The target is the doublecortin domain of human doublecortin domain-containing protein 2.

Target sequence: CTIFLIANGDLINPASRLLIPRKTLNQWDHVLQMVTEKITLRSGAVHRLYTLEGKLVESGAELENGQFYVAVGRDKFKKLPYS

Starting minibinder sequence: SLERRLVRRLREFYRRNRGNRRNFLRNLARAVRELRREARRDRSLSDEEKEIAQFFLMQLLFYFRRQRGRVRSEREFLRAVREQYRRAARAVRQ

The predicted pose of the binder on its target:
Amino acid sequence: CTIFLIANGDLINPASRLLIPRKTLNQWDHVLQMVTEKITLRSGAVHRLYTLEGKLVESGAELENGQFYVAVGRDKFKKLPYS
Amino acid sequence: SLERRLVRRLREFYRRNRGNRRNFLRNLARAVRELRREARRDRSLSDEEKEIAQFFLMQLLFYFRRQRGRVRSEREFLRAVREQYRRAARAVRQ
Repeated sequence: CTIFLIANGDLINPASRLLIPRKTLNQWDHVLQMVTEKITLRSGAVHRLYTLEGKLVESGAELENGQFYVAVGRDKFKKLPYS
Repeated sequence: SLERRLVRRLREFYRRNRGNRRNFLRNLARAVRELRREARRDRSLSDEEKEIAQFFLMQLLFYFRRQRGRVRSEREFLRAVREQYRRAARAVRQ
């Protein structure tokens, strides 16, 4: 599964592309660790993923190939016109 | 081709928005949303082509945000469009 990542609150820097192995999708903590290694947040580790519209993503089963997600650390999701 | 189709649509966008510095980025964001929706629904596009379209269009929007919507000519605009497409296509294919 390939996803595109935007840092929370960032309307400027380009999205990062991340390939998530199928076996890893069943281990949400491992997915978040892969995201953390791929995208740098001022707040540190990525704790949550949201859709561009602000819907919390809680599992790998909810991830769709080729879709964009906002990576969020300890701070709140910032509702912005990412698209 | 996908590239040629998107370049044509974005050239038309530029021509409609020539001289509209105040709304250029807002109108570009709207055009990008529309084109991304069209690509998602287009049965003639392969999964790879759909991925390229999604990535390219968002990267293009972010590129022009970094430029603060500054573009001096159609030629300059289309050069940026083609460059961002090439980068997106390469990234998806690798």

All structures and outcomes here come from computation, and none has been measured.

Q59K+R65K+R66I is strongly disfavored by the calculation, so the starting design remains the running best. All three positions lie on binder helix 3. Originally, Gln59, Arg65 and Arg66 hydrogen-bond to the target backbone at Ala15, Pro81 and Ile12, respectively. The mutant cannot be placed reliably on the target. Lysine has a different bonding geometry from glutamine or arginine, and isoleucine has no polar side-chain group, so lost backbone recognition is a plausible cause.

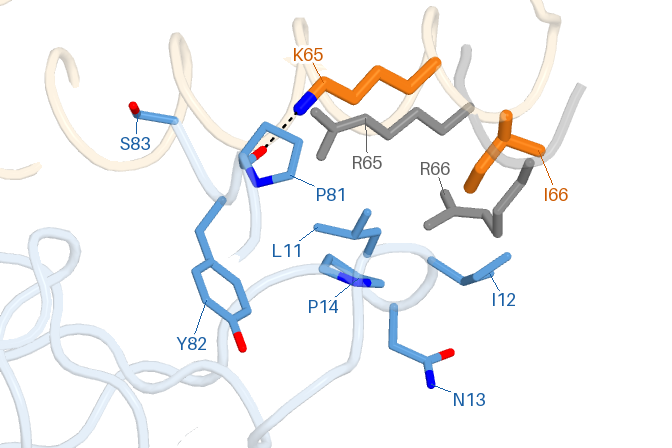
R65K and R66I near target Leu11, Ile12 and Pro81, with old side chains in gray, new ones in orange and target residues in blue. Here and below, any dashes link polar atoms that lie close in one sampled model; only those that persist from model to model count as bonds in the text.

L61F+R66I is a far poorer predicted binder and is dropped. In the running best, Leu61 on helix 3 rests against target Ser83, while binder Arg66 lies along target Ile12 and Pro14. No dependable binding mode emerges for the mutant. Phenylalanine may crowd the end of the target chain, or isoleucine may suit the target loop poorly, but the two effects cannot be separated.

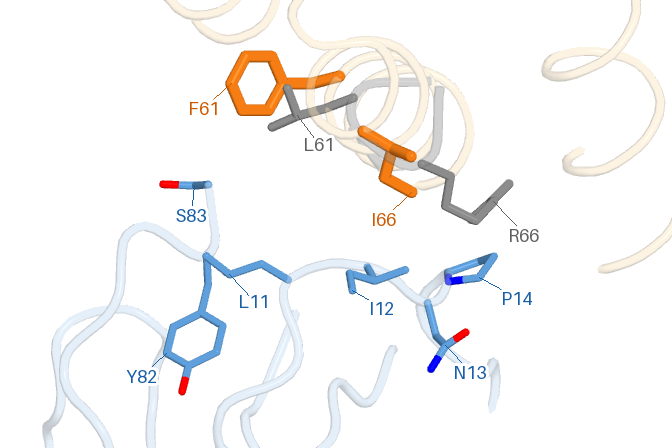
R66I and L61F with target Ile12, Pro14, Tyr82 and Ser83.

F55L+L60A+E83R leaves the prediction about where it was and is not kept. At position 55 on helix 3, leucine preserves phenylalanine's contact with target Phe4 but not with Ala15. Binder Gln59 also loses its hydrogen bond, and binder Glu51 and Phe62 lose some packing. Positions 60 and 83 have no lasting target contact. An aromatic ring at 55 appears dispensable.

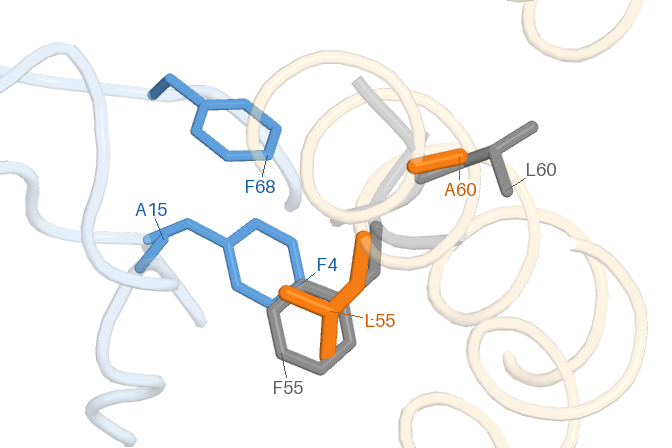
F55L and L60A, shown with target Phe4, Ala15 and Phe68.

F55Y+V92I is computed to be roughly neutral, and the running best stays. Binder Tyr55 still meets target Phe4 and adds a hydrogen bond to the Ala15 backbone, while Ile92 on helix 4 reaches target Phe4 and Arg17, where valine only grazed the arginine. Meanwhile, binder Glu51 trades its Phe4 contact and Arg17 salt bridge for a hydrogen bond to target Asn65. The gains and losses may cancel.

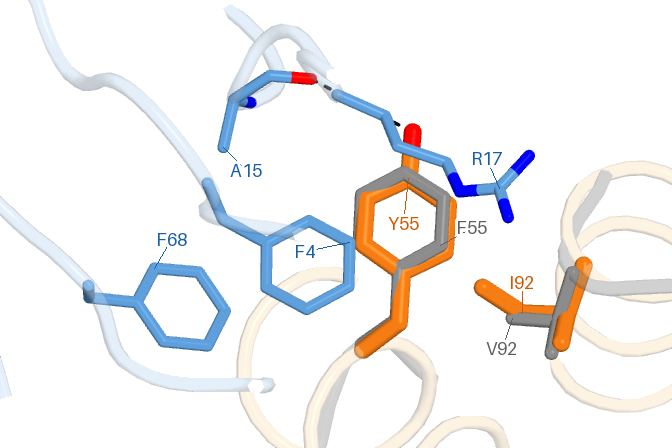
F55Y and V92I beside target Phe4, Ala15 and Arg17.

With R66E+A91D, the calculation shows no real preference, so neither change is carried forward. Binder Glu66 still touches target Ile12 but lacks arginine's backbone hydrogen bond and Pro14 contact. On helix 4, Asp91 forms a salt bridge and a backbone hydrogen bond with target Arg17, which alanine hardly reached. Binder Arg66 is thus replaceable in this setting, perhaps because the new charge pair compensates.

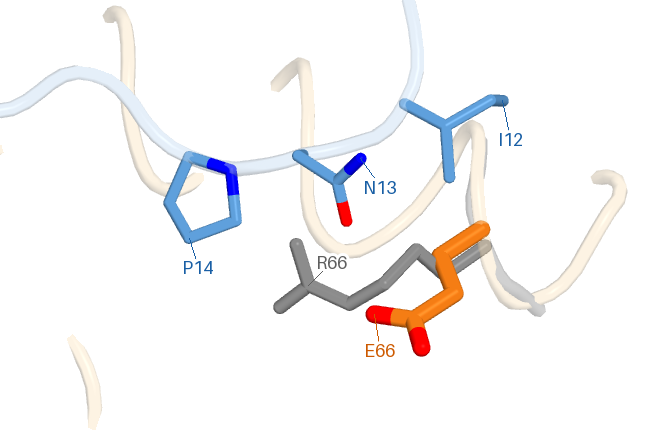
R66E next to target Ile12, Asn13 and Pro14.

R33Y+Q59E+V92Q is computed to be highly unfavorable and is discarded. Arg33 on helix 2 normally hydrogen-bonds to the backbone of target Ser83, as binder Gln59 does to that of Ala15, whereas binder Val92 is marginal. The mutant's placement is too uncertain to read contacts from. Glutamate lacks glutamine's donor group and tyrosine lacks arginine's charge and flexibility, so either end of this polar network could be at fault.

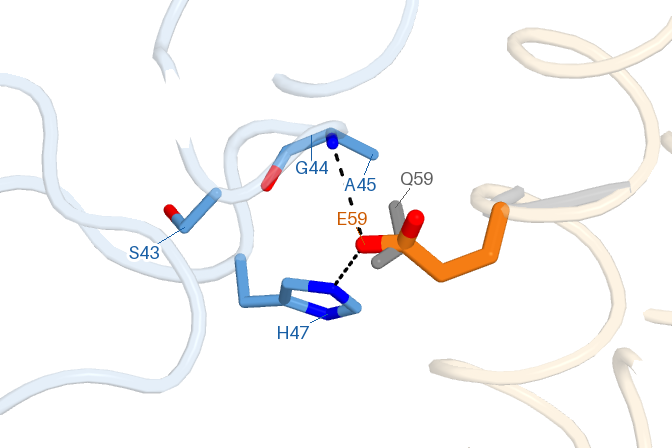
Q59E with target Ser43, Gly44, Ala45 and His47, the old binder superimposed on the new pose.

The calculation heavily disfavors R33Q+F62T, which is also set aside. Phe62 on helix 3 nestles among target Ile6, Leu11, Ile12 and Asn13, a largely hydrophobic patch that a small, polar threonine would struggle to cover. Glutamine at binder position 33 may also fall short of target Ser83. Without a trustworthy model of the complex, both explanations remain open.

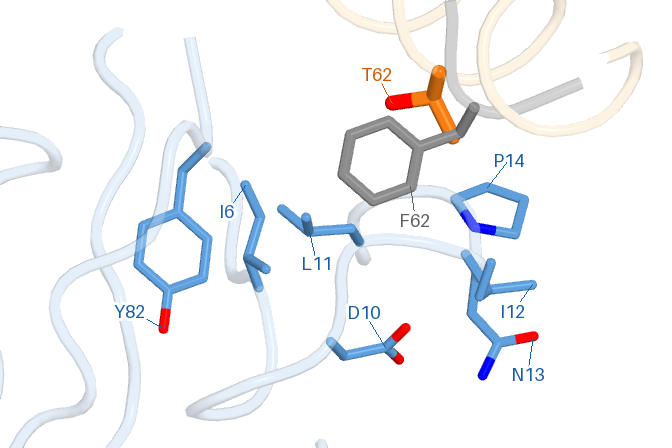
F62T among target Ile6, Leu11, Ile12 and Asn13.

I52L+Q59L+F62H gives a much poorer predicted binder, leaving the running best unchanged. Binder Ile52 makes no consistent target contact, so suspicion falls on the other changes. Leucine cannot make Gln59's side-chain hydrogen bond to the target, and histidine offers the patch around target Ile6 a smaller, more polar ring. This is inference from the old contacts, since the mutant finds no convincing position.

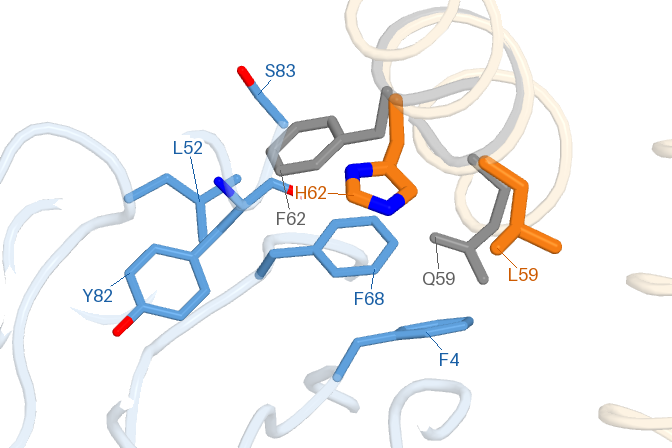
F62H and Q59L with target Phe4, Leu52, Phe68 and Tyr82, the old binder overlaid on the new pose.

F62L+R66I+V92W is disfavored by a wide margin in the calculation and is not retained. Its docking is unreliable as well. Leucine keeps binder position 62 hydrophobic but may not fill the space that the ring occupies. However, the mutant also removes Arg66's hydrogen bond to target Ile12 and puts a bulky tryptophan near target Arg17, so it does not prove that phenylalanine is required.

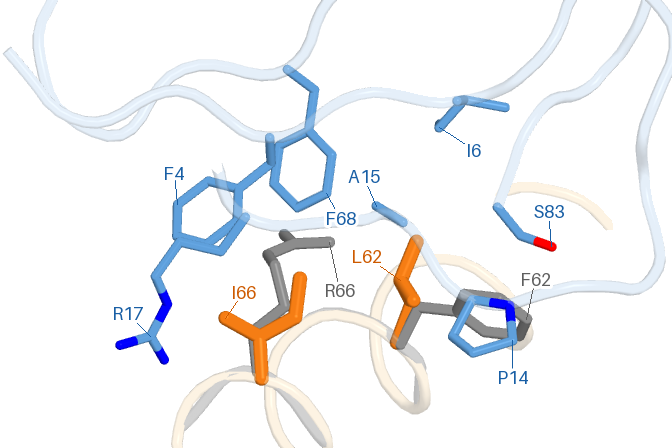
F62L and R66I with target Phe4, Ile6, Pro14 and Phe68, the old binder aligned to the new pose.

F55L+F56A+A91E is a better predicted binder and becomes the running best. Binder Glu91 now lies against target Arg17, and Leu55 holds on to target Phe4 while giving up Ala15. Binder Glu51 loses its own Phe4 contact, and position 56 on helix 3 has no stable partner on the target either way. A long acidic side chain beside arginine is chemically sensible, but no salt bridge appears there, and the earlier mutant containing Asp91 made one without a net gain. The contacts do not reveal which change matters.

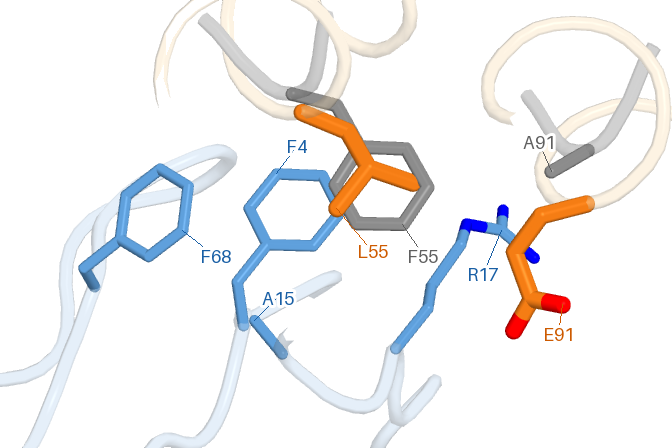
F55L and A91E alongside target Phe4, Ala15 and Arg17.

E51T+Q54K+M58F, made on this new background, is computed to be very unfavorable and is dropped. These helix 3 positions face the target's strands. Binder Glu51 hydrogen-bonds to target Thr2 and pairs with Arg17, binder Gln54 touches target Phe4, and binder Met58 sits against target Phe68 and Ser83. The mutant has no well-defined pose. Removing an acid and adding a lysine may spoil the charge match, and a rigid ring may not fit where methionine does.

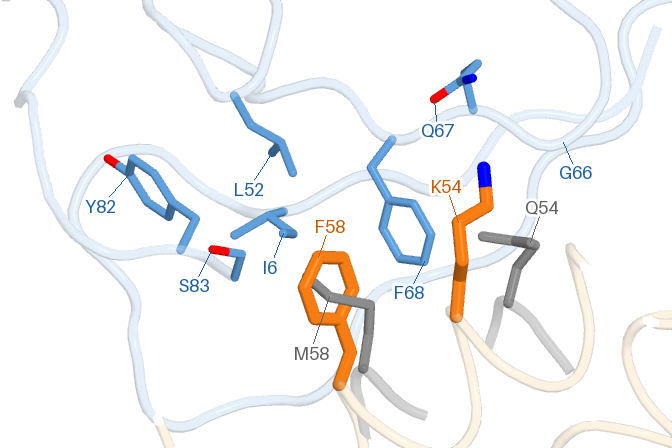
M58F and Q54K near target Ile6, Gln67, Phe68 and Ser83.

L55Y+Q67R+E91A comes out about level with the running best and is not adopted. Binder Tyr55 again contacts target Phe4 and bonds to the Ala15 backbone. Binder Ala91 exchanges glutamate's packing on target Arg17 for a backbone hydrogen bond, and position 67 on helix 3 stays out of the interface. Elsewhere, binder Glu51 and Arg66 gain packing while binder Arg36 leaves target Phe68. Glu91 can evidently be given up in this combination.

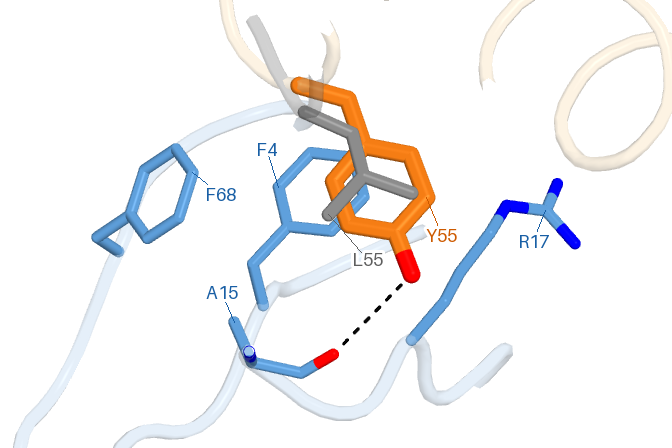
L55Y with target Phe4, Ala15, Arg17 and Phe68.

R36D+V92D is a far poorer predicted binder, so the running best stands. Arg36 on helix 2 leans on target Phe68, and binder Val92 only brushes target Arg17. The mutant cannot be docked with any certainty. A short carboxylate is probably a poor substitute for arginine against an aromatic ring, and aspartate also tends to destabilize helices, which could matter at either site.

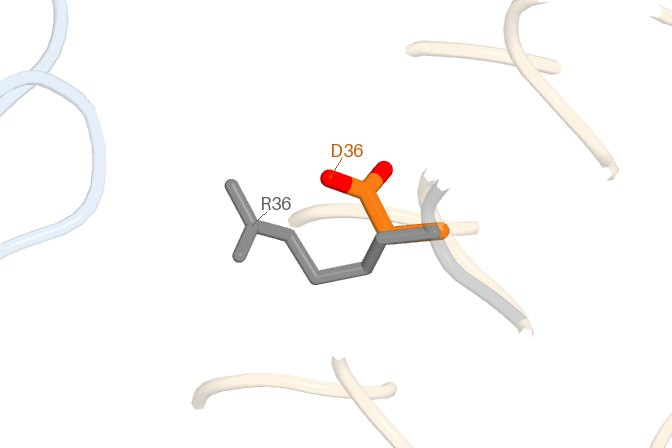
R36D, with the old binder laid over the new pose and no target residue near enough to draw.

E12R+R26A+E91I makes little computed difference and is left behind. Binder positions 12 and 26, on helices 1 and 2, have no persistent target contacts. Ile91 scarcely reaches target Arg17. Binder Arg33 loses its hydrogen bond and Gln59 its packing on target Pro14, while binder Glu51 and Arg65 pick up target Phe4 and Pro81, respectively. This again argues against crediting Glu91 alone for the earlier gain.

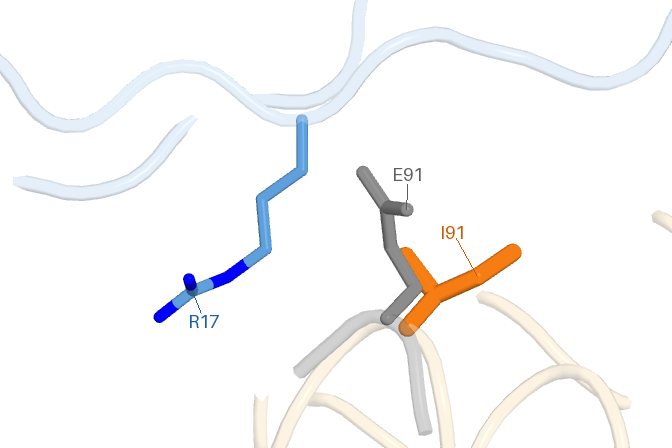
E91I beside target Arg17.

N20D+Q59N is favored by the calculation, and both changes join the running best. Going in, binder Gln59 touches target Pro14 but no longer holds a steady hydrogen bond to Ala15. Asn59 keeps the packing and makes that backbone bond, and binder Glu51 regains target Phe4. The shorter amide may fit this gap better, offering chemistry that lysine, glutamate and leucine do not reproduce. Position 20 is in a binder loop without steady target contact, though its contribution cannot be excluded.

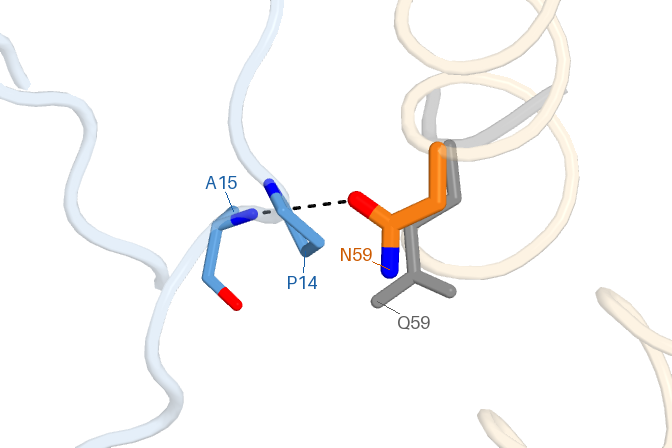
Q59N next to target Pro14 and Ala15.

For R41A+R68G, the prediction is essentially unchanged, and the pair is not kept. Neither binder Arg41 on helix 2 nor binder Arg68 in a loop engages the target, and their replacements do not either. Binder Leu55 gains a contact with target Ala15, with no evident net benefit.

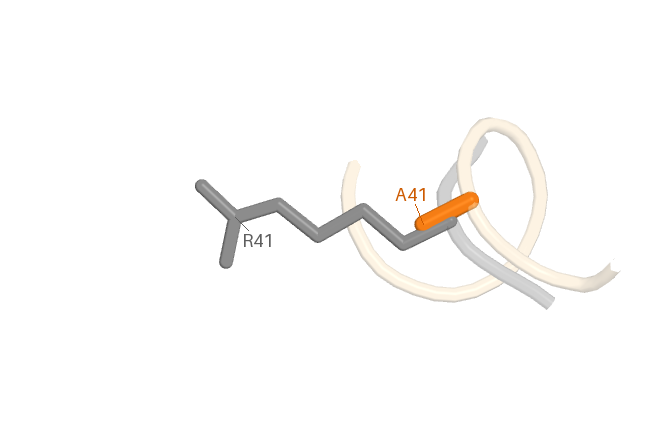
R41A, with no target residue close enough to show.

D47Q+Y63A is computed to be favorable and becomes the running best. Both helix 3 positions go from no regular contact to a faint one, Gln47 with target Asn65 and Ala63 with target Ile12. Binder Leu55 gains target Ala15, as it did in the preceding neutral mutant, and binder Phe62 loses target Asn13. These small shifts do not explain the result. One possibility is a steadier binding helix, since both new residues are good helix formers.

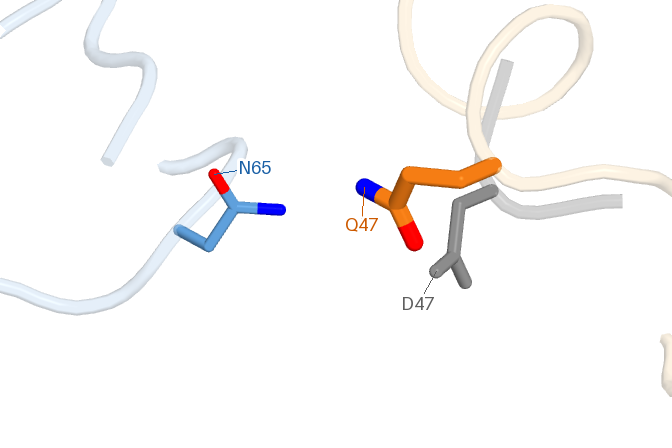
D47Q near target Asn65.

R18A+F64V+E83R is slightly favored by the calculation and is carried forward. The changes lie in a binder loop, helix 3 and helix 4, respectively, and none of these positions consistently touches the target before or after. The contacts offer no explanation for the small gain.

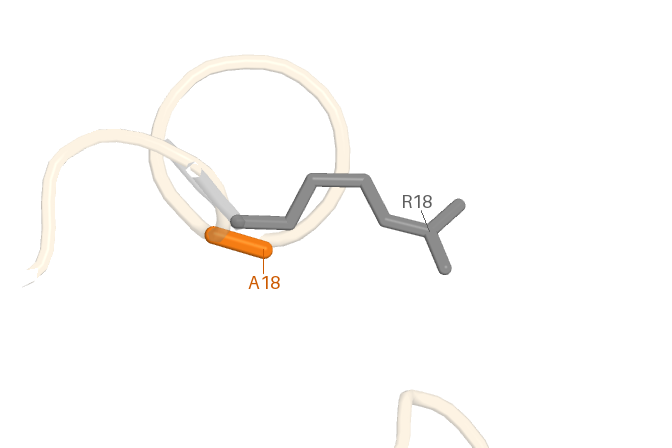
R18A, with no target residue within drawing range.

The overall best design is the starting sequence with R18A+N20D+D47Q+F55L+F56A+Q59N+Y63A+F64V+E83R+A91E. It is a far better predicted binder than the start, and its interface is modelled with confidence.

Final sequence: SLERRLVRRLREFYRRNAGDRRNFLRNLARAVRELRREARRDRSLSQEEKEIAQLALMNLLFAVRRQRGRVRSEREFLRAVRRQYRRAAREVRQ

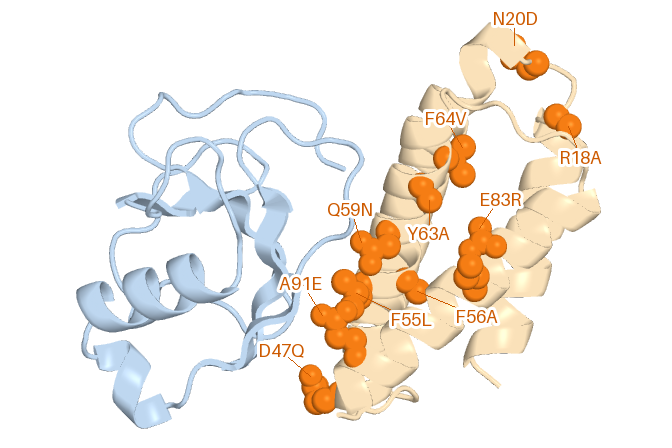
The whole final complex, with the target in pale blue, the binder in pale orange and side chains that differ from the start as orange spheres.

For this target, the predictions favor a helix that lays hydrophobic side chains across the strands and the neighboring loops. On binder helix 3, Phe62 covers target Ile6, Leu11 and Ile12, Met58 meets target Phe68 and Ser83, and Leu61 also rests on Ser83. Binder Gln54 and Leu55 cover target Phe4. Position 55 is permissive, accepting leucine, phenylalanine or tyrosine. Position 62 is best left as phenylalanine, since every mutant replacing it is strongly disfavored, although always in combination with other changes.

Around that core, the predictions favor polar side chains that reach the target backbone. That means an amide at binder position 59, preferably asparagine, for target Ala15, along with binder Arg33 for target Ser83 and binder Arg65 for target Pro81 and Tyr82. Binder Arg36 lies against target Phe68, and binder Arg66 ends up touching target Ile12 and bonding to Asn13. Target Arg17 is met by acidic binder residues: Glu51 supplies the salt bridge and also bonds to target Thr2, while Glu91 is a more replaceable partner.

The changes to avoid, with the caveat that none is tested alone, are those that remove the amide at binder position 59, replace the arginines at 33, 36 or 65, or disturb Glu51 and Gln54. The same goes for phenylalanine at 58 or 61, isoleucine at 66, and polar or very bulky residues at 92. The favored mutants preserve the central contacts while adjusting their surroundings, often by trimming aromatic side chains on helix 3 that do not engage the target.